# Minibinder design against a bacterial tRNA-binding domain-containing protein

A proline in a surface loop marks the site where this 69-residue, three-helix minibinder meets its target, a bacterial tRNA-binding domain-containing protein. However plausible they look, the structures and binding effects described here are computed, not measured.

Target sequence: MSGEIKALVSKEDTFDKLEIRLGQIIDAELEPAAPKKAYKLTVDFGKFGKKISVGCFTEHDISDIKGKKVLGVLNFEPRKIGNTVSEVLILGVQFPRAESGEATFITPLAQDAKIGGKLF

Starting binder: SNLSPREELLALTARFESLAKKHGVLSPKSIALIVRAFSKVARESEEENVRHAVENAREYIRDVLRAAQ

Predicted complex (target, then binder):
């Protein structure tokens, strides 16, 4: 209930199977047909190509998110959200003092972290 | 008296644009991007998606009013 950690899992059967890479947002637009406020993000993952993601990052001003470095999970099944097929999951944490589900991005502290770099 | 969801979305989009410009809480670029996206849904999307956009447009208006206090 409050603060309890989920049961133990195998790293090799879980985390090691995920393809999580650093990307850079190269375009953002609203996805107004999503069930909740959401952006459609075009994210450049370097050698892994450009991918589309739909996510609830709308506490950020849409004009201020282009260029931000973000982490994405590239190997989940695509999902249709509103009028968009979301190809990747962009990782986020709860945006401070926002409604549940509104997120802010996760990004490396190092400003020169390489696009396409692996989360491990 | 009875607006269709598409007519309601267009009205809400115009209201959002007017309020956001009036209160100066969003950049002109952000306002243009949001208006364009809602207008496209009103023109091109199926009714269920238009209904989602109506609810989202109301939330954007609420957010503008909250930010303007």

The proline is target P32, and its loop runs between the strand residues L30 and K37. Binder helices 2 and 3 lie against this stretch and also reach target D61 and N83. Each variant is made from the current lead and compared with it, beginning with the starting binder.

1. A37G and F38I shrink two helix 2 residues that rest against target L30 and P32. The pair is expected to hurt, and the binder can no longer be placed reliably. Lost hydrophobic cover and a helix loosened by glycine are both possible causes.

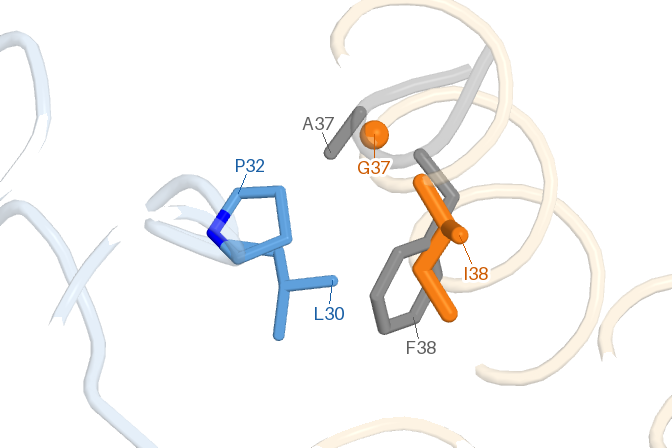
Binder edits A37G and F38I near target L30 and P32, with old side chains in gray, new ones in orange and target residues in blue. In every panel, a dashed line is a polar contact in that particular model; the text goes by what most predictions agree on, which may be fewer bonds.

2. H52M and N56D alter helix 3, where H52 hydrogen-bonds to the backbone of target A33, and N56 to that of target P32, A34 and K37. Computed binding goes down sharply, with no dependable pose. Neither new side chain can donate a hydrogen bond, which probably leaves the loop's carbonyls without partners.

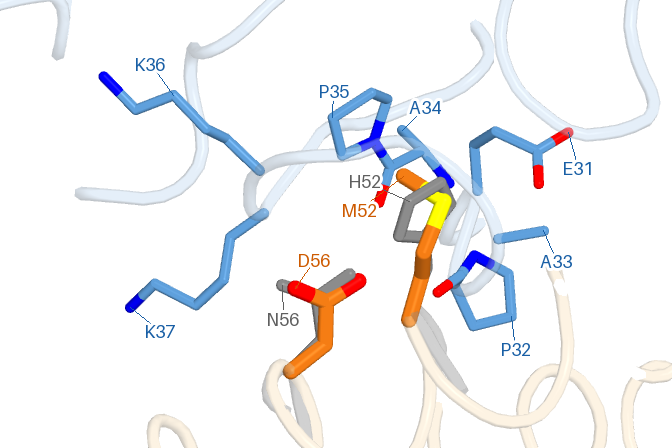
H52M and N56D, overlaid on the lead's pose beside target residues E31 to K37.

3. F38W enlarges a ring touching target L30 and P32, while H52F replaces the histidine lying along target A33, A34 and P35. The variant is predicted to destabilize the complex greatly, and its placement is uncertain. Phenylalanine cannot make histidine's backbone hydrogen bond, though the tryptophan may also contribute.

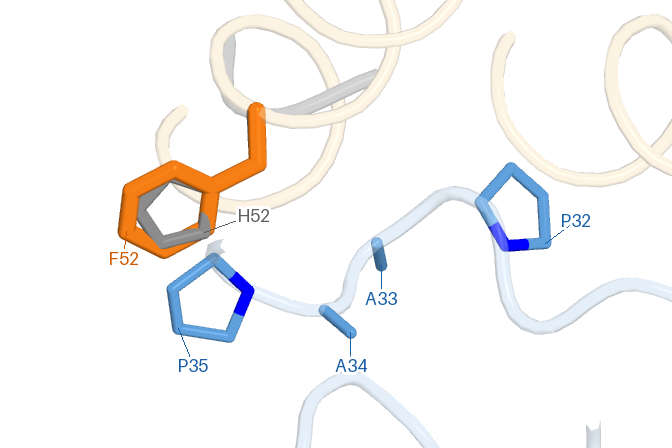
H52F, overlaid on the lead's pose next to target P32, A33, A34 and P35.

4. T13I changes helix 1 away from the interface, S30R replaces a serine hydrogen-bonded to target D61 and S63, and E59H replaces a neighbor of target K37. Computed binding stays about the same, so the lead is unchanged. Binder R30 forms a salt bridge with target D61 and a hydrogen bond with target Y39, and binder H59 still touches target K37. Binder I34 gains contact with target L30 as binder F38 and Y60 lose it, so gains and losses may cancel.

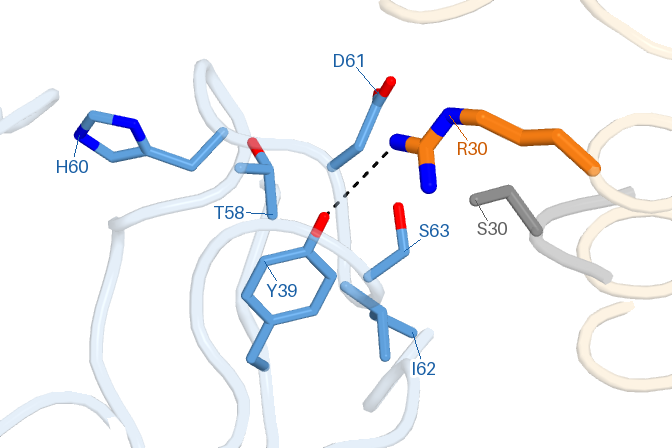
S30R among target Y39, D61, I62 and S63.

5. N56L and E59V put hydrophobic side chains in place of the asparagine bonded to the target loop's backbone and the glutamate beside target K37. Together they are expected to hurt. Both still touch target K37, and binder L56 also meets target P32 and K36, but the backbone hydrogen bonds vanish, including the one from binder H52. Nonpolar contact appears to be a poor substitute for that network.

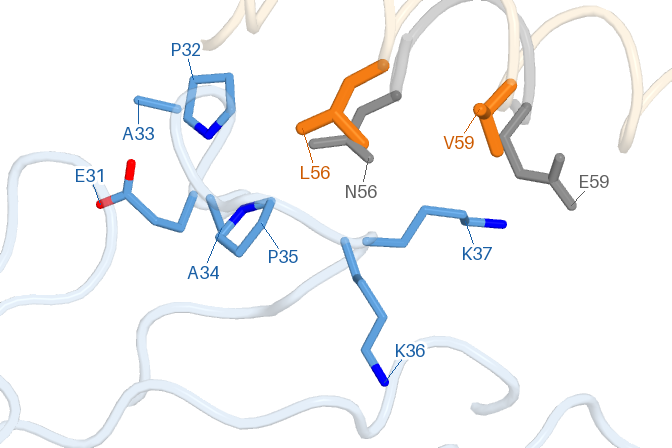
N56L and E59V along target residues E31 to K37.

6. I34Q and F38P edit helix 2, where I34 grazes target L30 and F38 covers target L30 and P32. A large drop in computed binding follows, and no reliable pose emerges. Proline probably disrupts the helix as well as removing the ring, although its effect is not separated from the glutamine's.

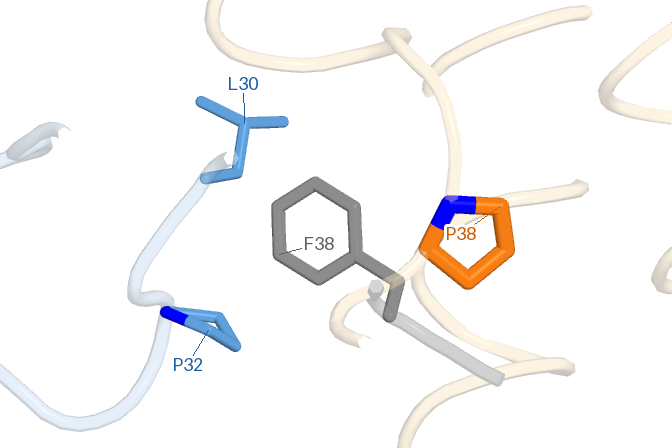
F38P opposite target L30 and P32.

7. H52M and N56D again replace the side chains bonded to the target loop's backbone, now with E59D shortening the residue beside target K37. The combination is predicted to destabilize the complex strongly, and the binder has no settled position. Variant 2 fares similarly without E59D, so this says little about position 59.

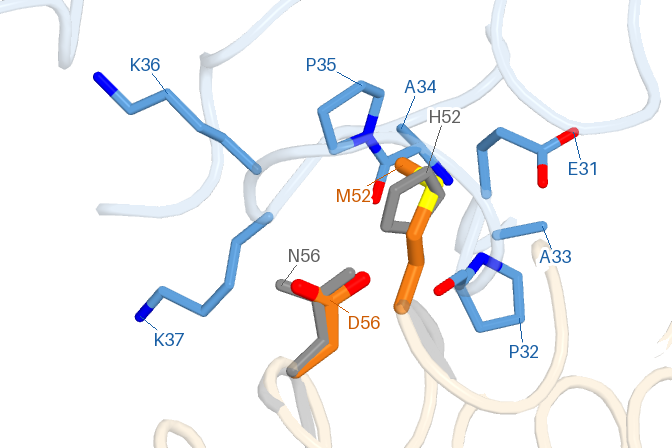
H52M and N56D from this variant, superimposed on the lead's pose by target residues E31 to K37.

8. F38V and V41A trim two side chains that touch target P32, and D63N neutralizes the aspartate paired with target K37. These edits are expected to hurt badly. There is no trustworthy pose to inspect, but less cover for the proline and loss of the salt bridge could each contribute.

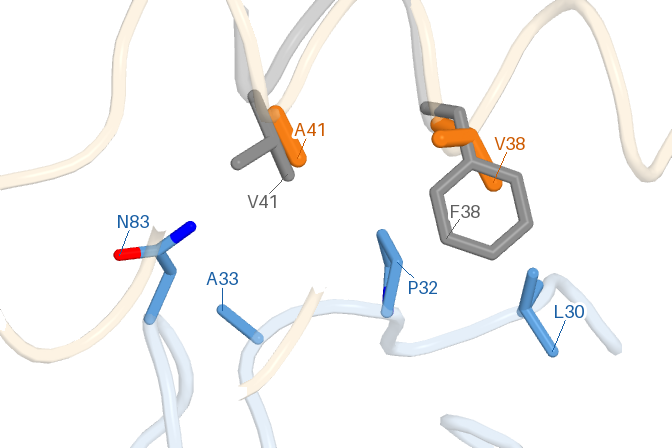
F38V and V41A near target L30, P32, A33 and N83.

9. S30Q lengthens the binder's link to target D61 and S63, V41I adds bulk at target P32, and N56Y replaces the asparagine bonded to the target backbone. Computed binding goes down steeply, and the arrangement of the complex is uncertain. Tyrosine is a likely culprit, since its large ring cannot reproduce the hydrogen-bond geometry of a compact amide, but it is not tested alone.

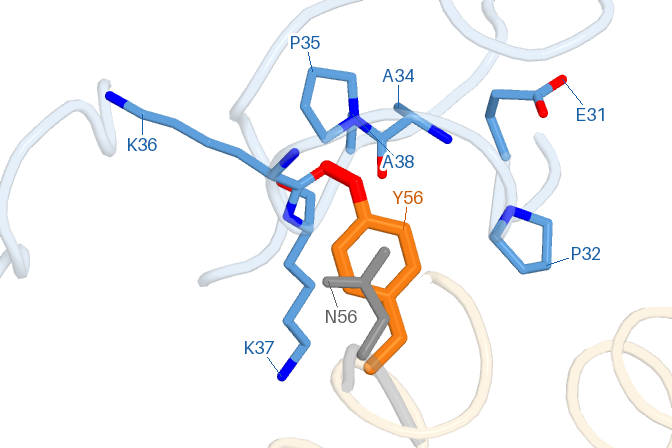
N56Y beside target P32, A34, K37 and their neighbors.

10. L26H changes a loop residue that brushes target D61, A53F enlarges an alanine set against target P32, and N56V removes the amide bonded to the target loop. The prediction is a strongly destabilized complex with no clear pose. Binder A53 is close enough to target P32 for their backbones to interact, so a phenyl ring may not fit, and valine offers no side-chain hydrogen bonds.

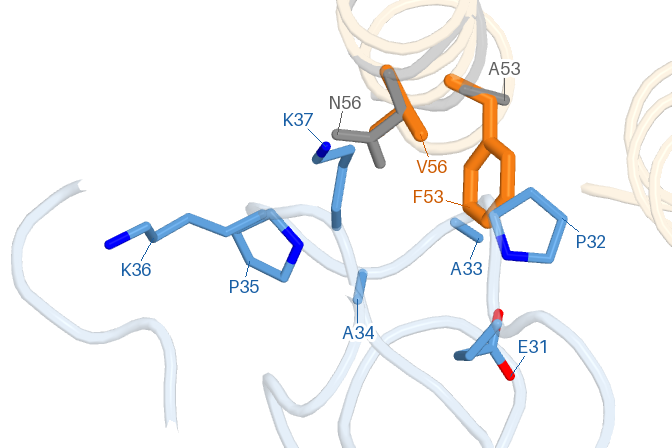
A53F and N56V, overlaid on the lead's pose with target residues E31 to K37.

11. L33Y alters a contact with target I62, A53M one with target P32, and Y60F removes the hydroxyl from a ring lying against target L30 and K37. This set is expected to hurt greatly and gives no reliable placement. Crowding at binder position 53 would fit variant 10 too, although the other edits cannot be cleared.

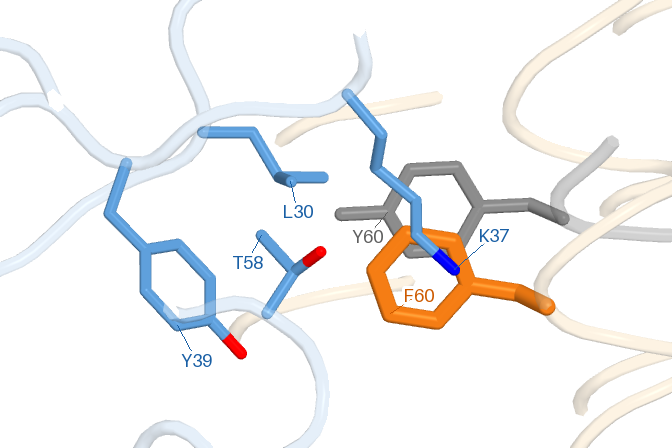
Y60F among target L30, K37, Y39 and T58.

12. L26I changes the leucine skimming target D61, F38W the ring over target L30 and P32, and N49S an asparagine that touches target A33 and hydrogen-bonds to target N83. Computed binding goes down. Binder I26 remains peripheral, W38 reaches target L30 but not P32, and binder S49 keeps the hydrogen bond but leaves target A33. Binder H52 also loses touch with target A34, suggesting a looser fit around the loop.

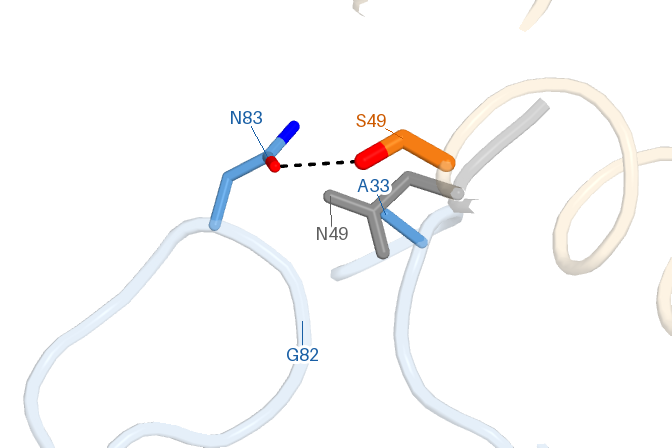
N49S near target A33, G82 and N83.

13. K29R changes a residue with no steady target contact, S30R the serine bonded to target D61 and S63, and E59S the glutamate against target K37. The variant is predicted to stabilize the complex and becomes the current lead. Binder R30 engages target D61 and Y39, binder S59 hydrogen-bonds to target K37, and binder R29 stays free. The same R30 contacts bring no net gain in variant 4, so the accompanying edits probably matter.

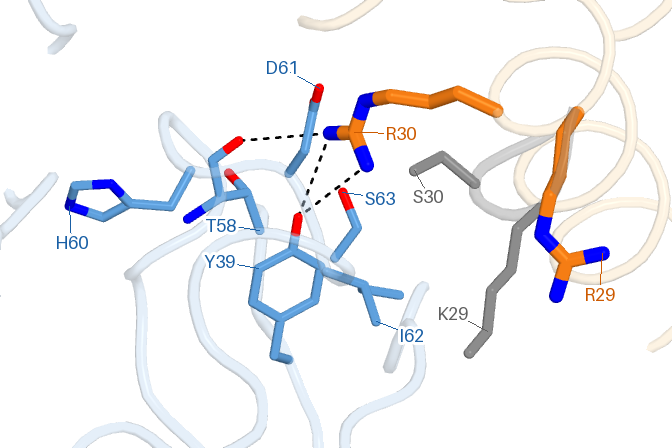
K29R and S30R with target Y39, D61, I62 and S63.

14. T13I and S18A replace two polar helix 1 residues, neither in steady contact with the target. Computed binding goes up, and both edits are carried forward. The new side chains also lie off the interface, and a gained contact between binder A53 and target P32 hardly explains the result. Alanine favors helices more than serine does, so a steadier binder fold is one possibility.

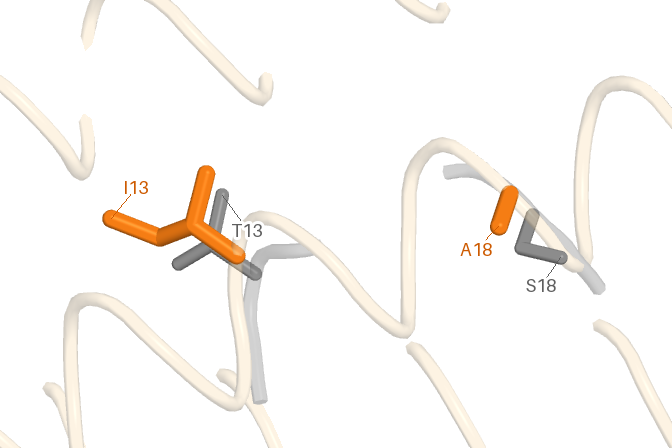
T13I and S18A on the binder, with no target residue close enough to draw.

15. S59E restores glutamate where serine hydrogen-bonds to target K37, and Y60S removes the ring spanning target L30 and K37. The pair is expected to hurt severely. Binder E59 makes a salt bridge with target K37, but binder S60 has no lasting contact, and binder I34 and A37 leave target L30 while binder F38 regains it. Since the starting binder tolerates glutamate at 59, the missing ring is the likelier cause.

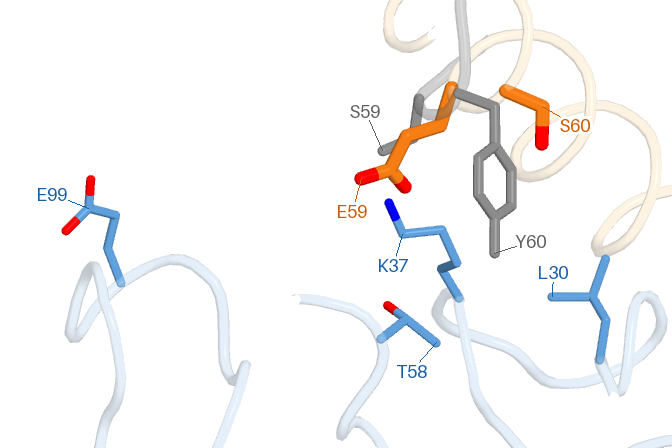
S59E and Y60S near target L30, K37, T58 and E99.

16. R29K and E46D make conservative swaps at positions without steady target contacts, and S59H replaces the serine bonded to target K37. The edits are predicted to destabilize the complex. Binder H59 still touches the lysine but makes no hydrogen bond. Its bulk may suit this spot less well than a short side chain, though indirect effects of the other swaps remain possible.

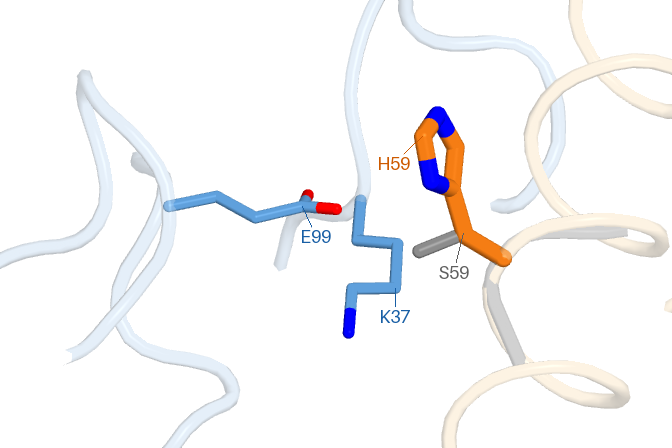
S59H beside target K37 and E99.

17. N49L replaces an asparagine that touches target A33 and G82 and bonds to target N83, S59D changes the serine at target K37, and R66K edits an arginine close to the like-charged target R97. Together they are expected to help, and the variant becomes the current lead. Binder L49 and D59 keep their packing but make no hydrogen bonds to the target, binder K66 has no steady contact, and binder R30 loses its bond to target Y39. Better nonpolar packing, a negative charge near the target lysine and less repulsion could each help offset the lost bonds.

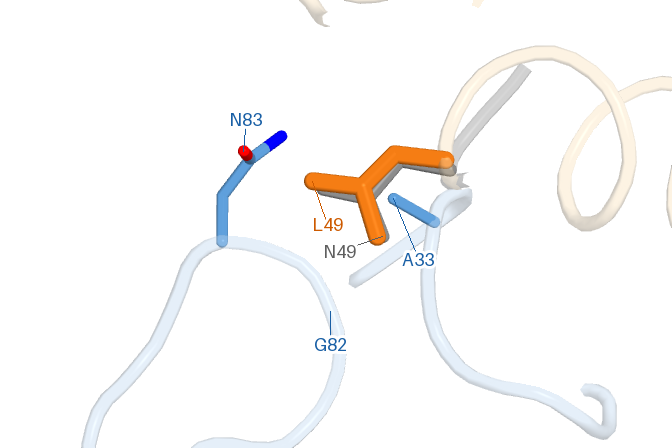
N49L next to target A33, G82 and N83.

18. R30I removes the arginine paired with target D61, while F38Y and A53S add hydroxyls to residues that respectively cover and lightly touch target P32. Computed binding goes down by a wide margin, leaving no dependable pose. The lost salt bridge and the cost of burying polar groups against proline are both reasonable explanations.

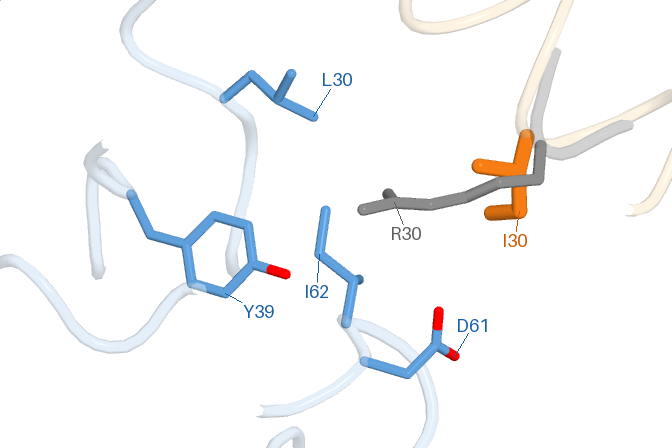
R30I, overlaid on the lead's pose near target L30, Y39, D61 and I62.

The best design overall is variant 17, whose computed binding is far above that of the starting binder and whose interface is predicted with confidence. Relative to the start, it carries T13I, S18A, K29R, S30R, N49L, E59D and R66K.

Final binder: SNLSPREELLALIARFEALAKKHGVLSPRRIALIVRAFSKVARESEEELVRHAVENARDYIRDVLKAAQ

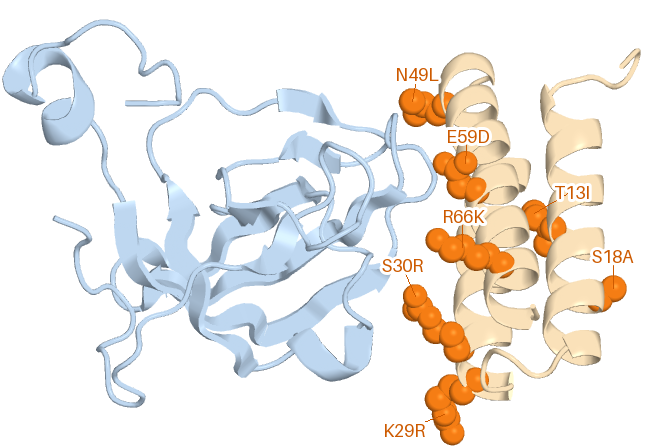
The whole final complex, with the target in pale blue, the binder in pale orange and side chains that differ from the start as orange spheres.

The predictions favor a binder that hydrogen-bonds to the backbone of the target's P32 loop and surrounds the proline with nonpolar side chains. Binder H52 and N56 supply those bonds, and every variant replacing either has lower computed binding. Binder A37, F38 and V41 cover the proline, with a small alanine at 53 alongside. Binder I34 and the aromatic Y60 cover target L30, and binder L49 lies against target A33 and G82.

Around this core, the favored design matches the target's charges: binder R30 pairs with target D61, and binder D63 with target K37, supported by a short serine or aspartate at binder position 59. Most of these preferences are inferred from combined edits. With that caution, the predictions argue against hydrophobic or acidic replacements for binder N56, nonpolar replacements for H52, anything larger than alanine at 53, reshaping F38, removing the ring at 60, and placing glycine or proline in the contact face of helix 2.